Mutating a nanobody against a Chloroflexota protein

The target is a virulence factor domain-containing protein from Chloroflexota, possibly a single domain of it: MATIRIMYWKEIPVQIQILDGPNSKSIQLDSRFQEGVDAIAMFDGSAGTDAYIDSWHWGKEQNITTNAETESKNLADQYNKNFPNDFVKRIRDLHRSGTRKPSPGAVDHWLN

The starting binder is a nanobody: QVQLVESGGGLVQAGGSLRLSCTASGRTVSDFILAWFRQAPGKEREFLATVIANSDYTYYMDSVKGRFTISRDKGKNTVYLQMDSLKPEDTAVYYCTALDLDDDRTYYWGQGTQVTVSS

Folding the sequences together gives this model.
């Protein structure tokens, strides 16, 4: 039985991991996600502090009963293609308005 | 139960290079957040660089960016810090740490390795 989980920096997805027993495999999302982490970390004061390291979290694990490689690739493609290109701006706006939730999965609804 | 052991420290002249190693035992740390810190005499511990679990994503503090490179060898359960263009202000005890995101976010620390840079 395999599971899929997403590594987030706060609410920003960065990597998809497939776990199959003792084996793990990772798919790095597009570089714009890493760049977004850097931009938001500079913006919210996390850069250069212990908070930067402390903000990495696994999101919710999902059990996979079908082809895990295909499902993980499709999930990665979905984030790469459909996650808003302006997500950095959106997070900054939420932060300034006091409505930002900087936790795993908080903005995944933006994929819809 | 993870033990981290740093090695590769020593005395080097300014402008020189050293490669630090940190080998983990007890468990595989490929899914951990791996990082290097240092502490100079009379100063607080300083974060330097990190490599993210199961990826090549790295982040560096400005003070070492371009001079230091963090990397790892998953087969040897080891993380490295390549330090180039060393300066006297890089003199410190260097520590590696591994953060286990799955086990109540437990931090593991090594005992440190001394790096001394002379002019």
């Amino acid at each position: 039985m395999a599971t899929i989980r997403i590594m987030y920096w706060k609410e920003i997805p960065v990597q998809i991991q497939i776990l199959d027993g003792p084996n793990s495999k990772s798919i790095q999302l597009d570089s714009r996600f890493q760049e977004g982490v850097d931009a938001i970390a500079m913006f919210d004061g996390s850069a250069g502090t212990d908070a930067y390291i402390d903000s990495w979290h696994w999101g919710k694990e999902q059990n996979i009963t079908t082809n895990a490689e295909t499902e993980s690739k499709n999930l990665a493609d979905q984030y790469n293609k459909n996650f808003p290109n302006d997500f950095v701006k959106r997070i900054r706006d939420l932060h300034r308005s006091g409505t930002r939730k900087p936790s795993p999965g908080a903005v995944d609804h933006w994929l819809n | 139960q993870v033990q981290l052991v740093e090695s590769g420290g020593g005395l080097v002249q300014a402008g020189g290079s050293l490669r630090l190693s940190c080998t983990a035992s007890g468990r595989t740390v490929s899914d951990f957040i791996l990082a290097w810190f240092r502490q100079a005499p009379g100063k607080e511990r300083e974060f330097l660089a990190t490599v993210i679990a199961n990826s090549d994503y790295t982040y560096y503090m400005d003070s070492v960016k371009g001079r230091f490179t963090i990397s790892r060898d998953k087969g040897k359960n080891t993380v490295y810090l390549q330090m180039d263009s060393l300066k006297p202000e890089d003199t410190a005890v260097y520590y590696c740490t591994a953060l286990d995101l799955d086990d109540d976010r437990t931090y593991y620390w090594g005992q440190g390795t001394q790096v001394t840079v002379s002019s």

The site spans target helices and strands. Met7, Tyr52, Ile53, Trp56 and Trp58 offer nonpolar surface, while Asp38, Asp50 and Asp54 supply negative charge. Numbering runs sequentially along each chain, without an antibody scheme. All structures and binding effects here are computed, not measured. Each mutant is built on, and compared with, the current lead, the best design so far.

One would expect the Tyr107 to Arg mutant, altered in CDR3, to bind more tightly than the starting design. Tyrosine hydrogen-bonds to target Asp54, whereas arginine forms salt bridges with target Asp50 and Asp54 and lies against Ile53. Its positive charge probably suits this acidic patch. The mutant becomes the current lead.

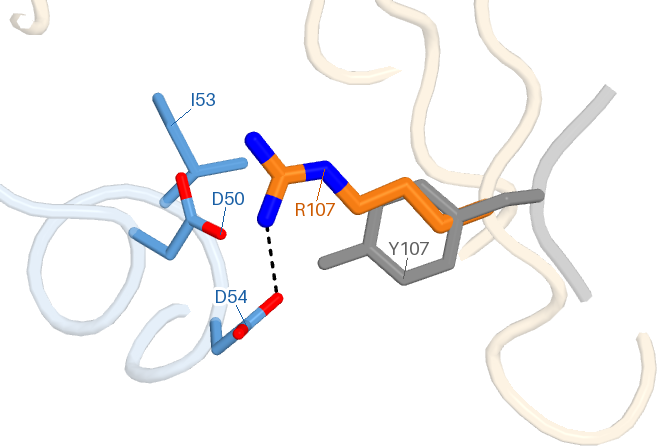
Tyr107 to Arg, with the old side chain gray, the new one orange, and target Asp50, Ile53 and Asp54 blue. The close-ups each come from a single predicted structure, whose polar contacts are dashed; the text counts only contacts that most of the models share.

The predicted outcome of Tyr57 to Ala in CDR2, with Arg105 to Thr in CDR3, is a loss of binding. Alanine touches target Gln28 instead of Gln34. Arg105 hydrogen-bonds to target His57 and the backbone of Asp54 and Trp56, but the short threonine makes no lasting contact. Either mutation could be responsible.

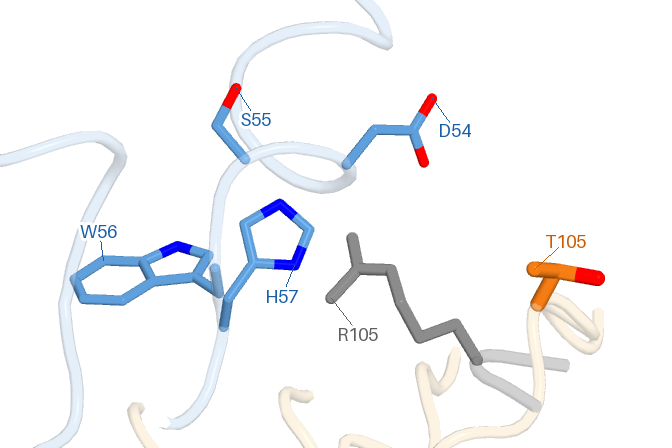
Arg105 to Thr, with target Asp54, Trp56 and His57.

Carrying Asn54 to His in CDR2, the binder is predicted to attach about as firmly. Asparagine only grazes the target, while histidine hydrogen-bonds to target Gln17 and rests against Trp58. Binder Thr50, meanwhile, leaves target Tyr52. The added contacts bring no clear advantage, and the lead stands.

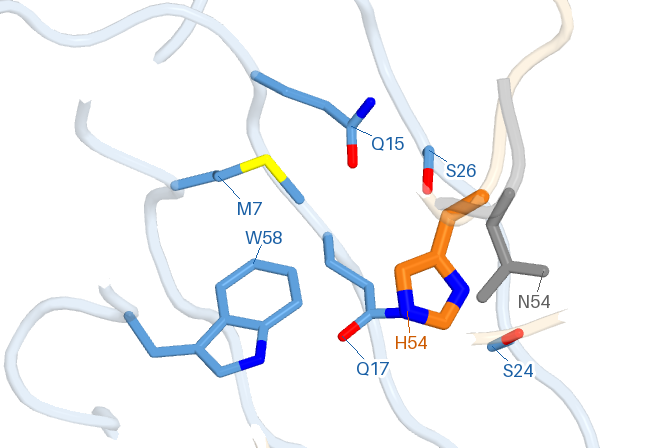
Asn54 to His, with target Gln17, Ser26 and Trp58.

The next mutant pairs Ile52 to Tyr in CDR2 with Leu101 to Trp in CDR3, and its predicted affinity is far worse. Both original residues touch target Trp56, and Leu101 also meets Met7 and Trp58. The larger rings may crowd this surface, but no reliable bound structure emerges to show it.

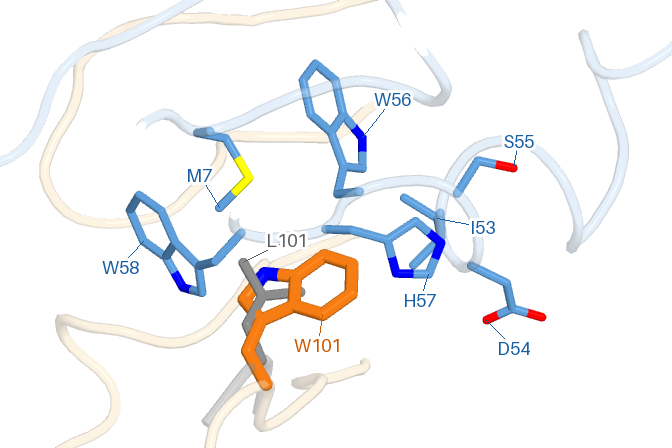
Leu101 to Trp, with target Met7, Trp56 and Trp58.

With Leu99 to Met and Arg105 to Phe, both in CDR3, one would expect much weaker binding. Leu99 sits against target Ile53, and phenylalanine lacks the hydrogen-bonding groups of Arg105. The complex cannot be modelled with confidence, so the cause remains open.

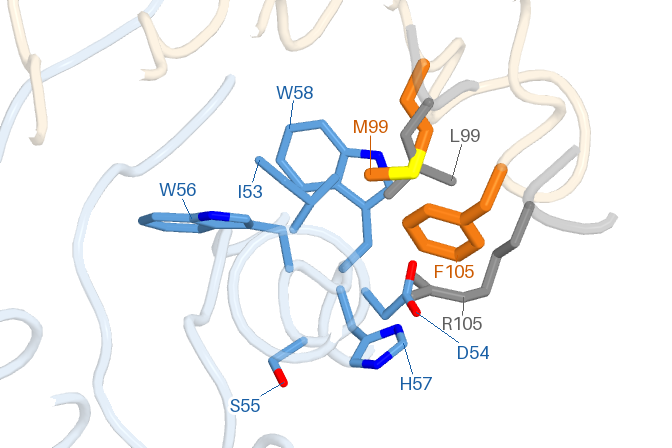
Leu99 to Met and Arg105 to Phe, with target Ile53, Trp56 and His57.

For Arg105 to Asn with Arg107 to Tyr, the computed outcome is a loss of binding. Asparagine keeps only the bond to the backbone of target Trp56, and tyrosine trades the salt bridges for a hydrogen bond to target Asp54. Undoing the first mutation could by itself explain the loss.

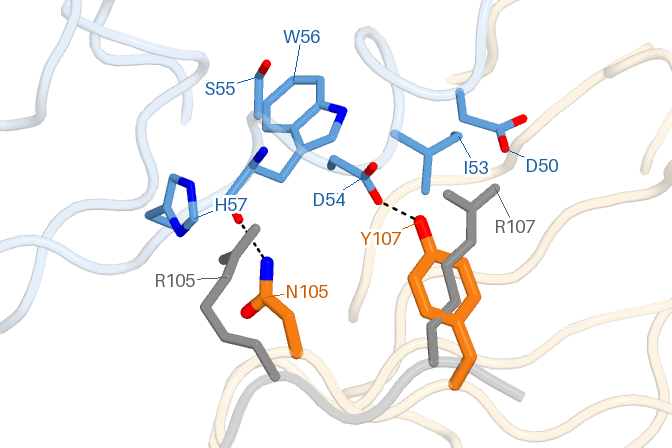
Arg105 to Asn and Arg107 to Tyr, with target Asp50, Asp54, Trp56 and His57.

Carrying Thr50 to Trp in CDR2 and Arg107 to Lys, the binder is expected to attach less firmly. Tryptophan extends threonine's contact with target Tyr52 to Ile53 and Trp56, but binder Ile52 loses touch with Trp56. Lysine pairs with target Asp54 alone, suggesting that arginine's broader charged group spans the patch better, although either mutation may be costly.

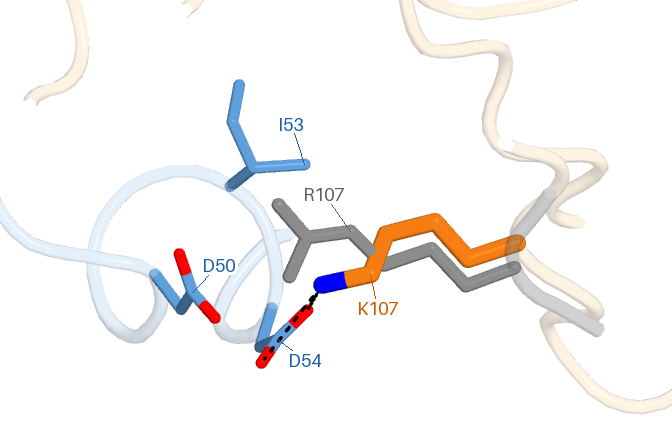
Arg107 to Lys, with target Asp50, Ile53 and Asp54.

Ser55 to Gln in CDR2, combined with Leu101 to Val, lowers the predicted affinity. Serine touches target Gln28, whereas glutamine hydrogen-bonds to target Gln15. The shorter valine no longer reaches target Trp56, and binder Asp102 loses its hydrogen bond to target Trp58. Poorer coverage of these rings is a plausible cause, though untested alone.

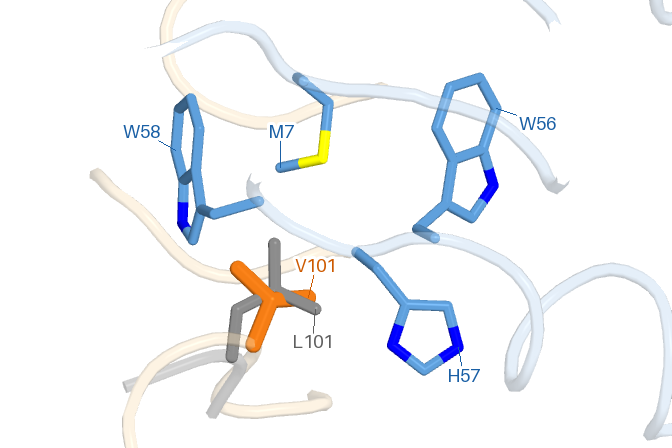
Leu101 to Val, with target Met7, Trp56 and Trp58.

One would expect a mutant with Leu99 to Phe and Arg105 to Leu to bind far more weakly. It puts a bulky ring where leucine meets target Ile53 and removes the side-chain hydrogen bonds of Arg105. No dependable complex is obtained, and the two effects cannot be separated.

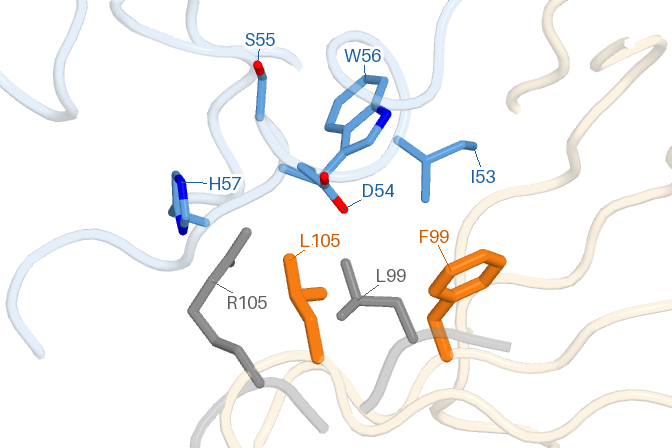
Leu99 to Phe and Arg105 to Leu, with target Ile53, Trp56 and His57.

The predicted outcome of Ile52 to Leu with Tyr59 to Arg, both in CDR2, is a gain in binding. Leucine preserves the contact with target Trp56. Tyrosine lies against target Asp38 and Tyr52, whereas arginine forms a salt bridge with Asp38 and touches Gln34. The charge pair may outweigh some packing lost at binder Ile33 and Thr50, though leucine could also contribute. Both mutations enter the current lead.

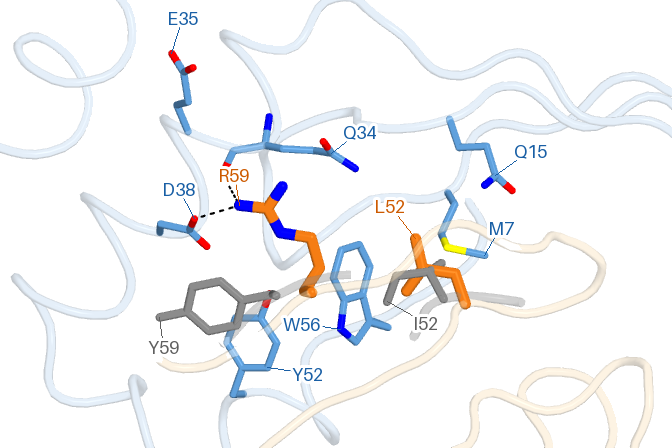
Ile52 to Leu and Tyr59 to Arg, with target Gln34, Asp38, Tyr52 and Trp56.

Carrying Asn54 to Gln and, in CDR3, Asp102 to Gln, the binder is predicted to hold about equally well. Gln54 gains hydrogen bonds to target Ser24 and Ser26, while Gln102 gives up the salt bridge to target Arg5 and the bond to Trp58. These changes may cancel, or each may matter little. Neither is kept.

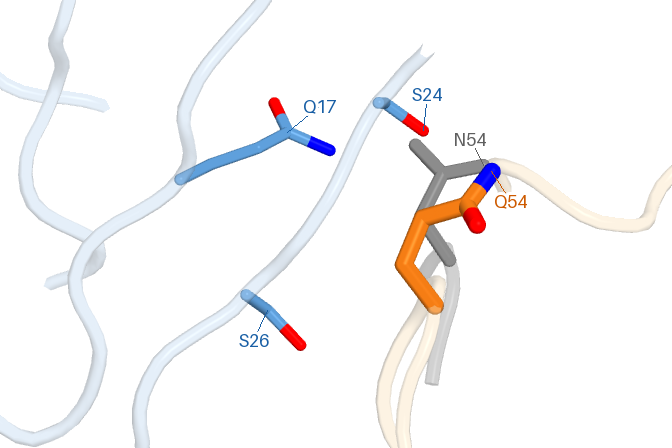
Asn54 to Gln, with target Gln17, Ser24 and Ser26.

Leu101 to Ser, made alone, worsens the computed affinity. Serine hydrogen-bonds to target Trp58 but gives up leucine's packing against Trp56 and Trp58, and binder Asp102 loses its own bond to Trp58. A small polar group seems a poor substitute for hydrocarbon against these rings.

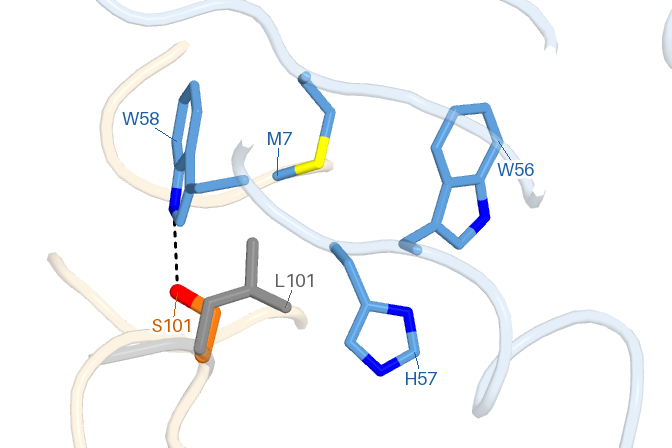
Leu101 to Ser, with target Trp56 and Trp58.

One would expect the Arg107 to Phe mutant to bind more weakly. The ring still touches target Ile53 but cannot pair with Asp50 or Asp54. Binder Arg105 picks up a salt bridge to target Asp54, evidently without making up the difference. This single mutation points to charge, beyond packing, as the value of Arg107.

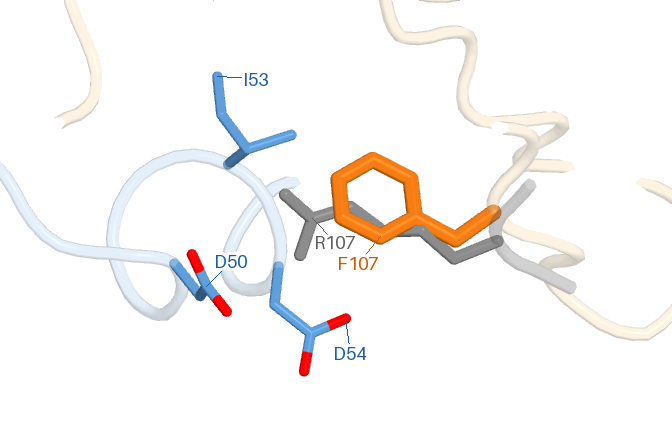
Arg107 to Phe, with target Asp50, Ile53 and Asp54.

The modelled outcome of Asn54 to Gly is no real change in binding. Asparagine's contacts are faint, and glycine, with no side chain, makes a backbone hydrogen bond to target Ser26. As with histidine and glutamine, the side chain here appears to matter little. The lead keeps asparagine.

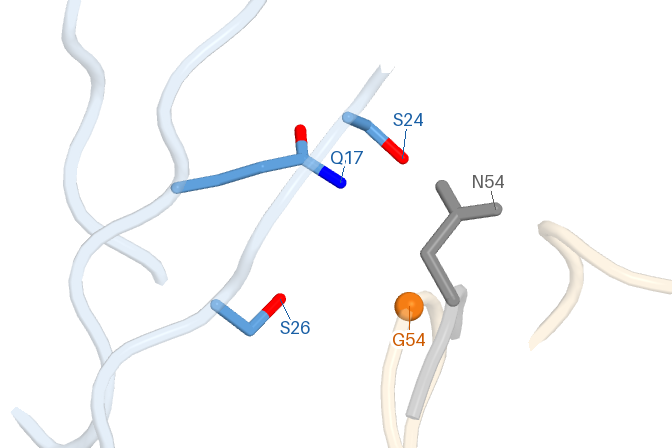
Asn54 to Gly, with target Gln17, Ser24 and Ser26.

Carrying Leu101 to Met and Arg105 to Tyr, the binder is predicted to attach more firmly. Flexible methionine retains target Trp56 and Trp58 and adds Met7 and His57. Tyrosine gives up arginine's hydrogen bonds but still rests on target His57 and bonds to the backbone of Trp58. Position 105 therefore need not be charged, although the credit cannot be divided. This mutant becomes the current lead.

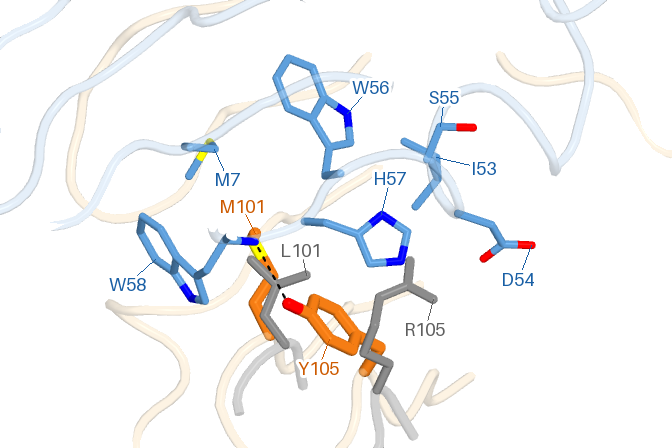
Leu101 to Met and Arg105 to Tyr, with target Met7, Trp56, His57 and Trp58.

Thr50 to Arg, together with Tyr57 to Leu, improves the predicted affinity. Threonine only brushes target Tyr52 and Ile53, whereas the longer arginine hydrogen-bonds to target Gln34 and Tyr52 and lies along Ile53. Leucine keeps target Gln28 but releases Gln34, perhaps making room for arginine. Both mutations are retained.

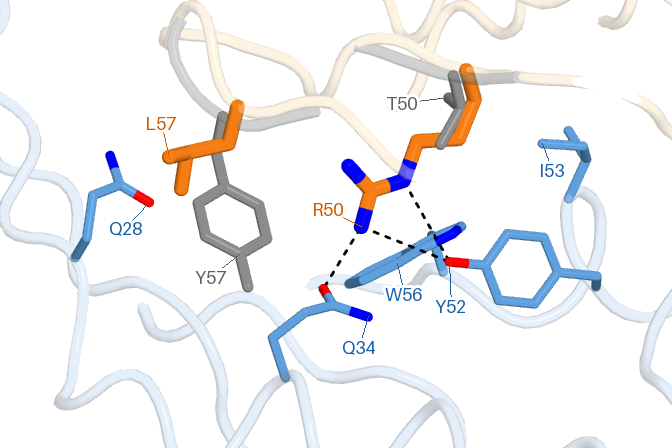
Thr50 to Arg and Tyr57 to Leu, with target Gln28, Gln34, Tyr52 and Ile53.

This last mutant is the best overall, with a confidently modelled interface and far stronger predicted binding than the start: QVQLVESGGGLVQAGGSLRLSCTASGRTVSDFILAWFRQAPGKEREFLARVLANSDLTRYMDSVKGRFTISRDKGKNTVYLQMDSLKPEDTAVYYCTALDMDDDYTRYWGQGTQVTVSS

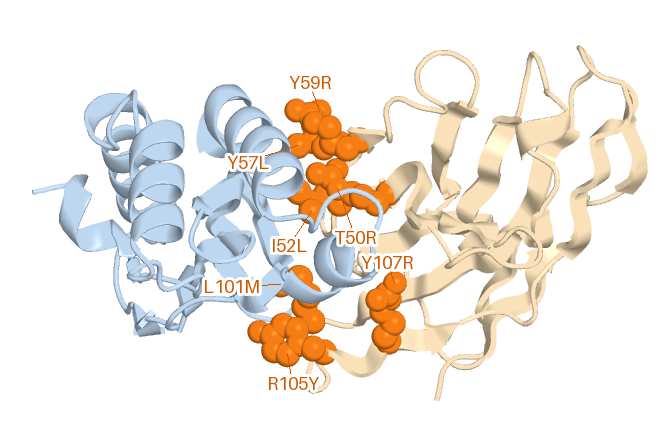
The final complex, with the target pale blue, the binder pale orange, and side chains that differ from the start as orange spheres.

The predictions favor a binder that covers the target's nonpolar surface and answers its aspartates with arginine. The firmest evidence is for Arg107, facing target Asp50 and Asp54, and for a sizeable nonpolar side chain at binder position 101, leucine or methionine, against target Trp56 and Trp58. Paired mutations support binder Arg59 at target Asp38, Arg50 at target Gln34 and Tyr52, and Leu52 at target Trp56. At binder position 105, arginine or tyrosine serves, each able to lie on target His57 and hydrogen-bond to the nearby backbone. Binder Leu99 and the framework residues Phe37 and Phe47 cover target Ile53, while binder position 54 is tolerant.

The predictions disfavor uncharged rings at binder position 107 and serine at 101. More tentatively, since the evidence comes from double mutants, they discourage lysine at 107, valine at 101, replacing Leu99, and the bulky pairing of Tyr52 with Trp101 in the binder.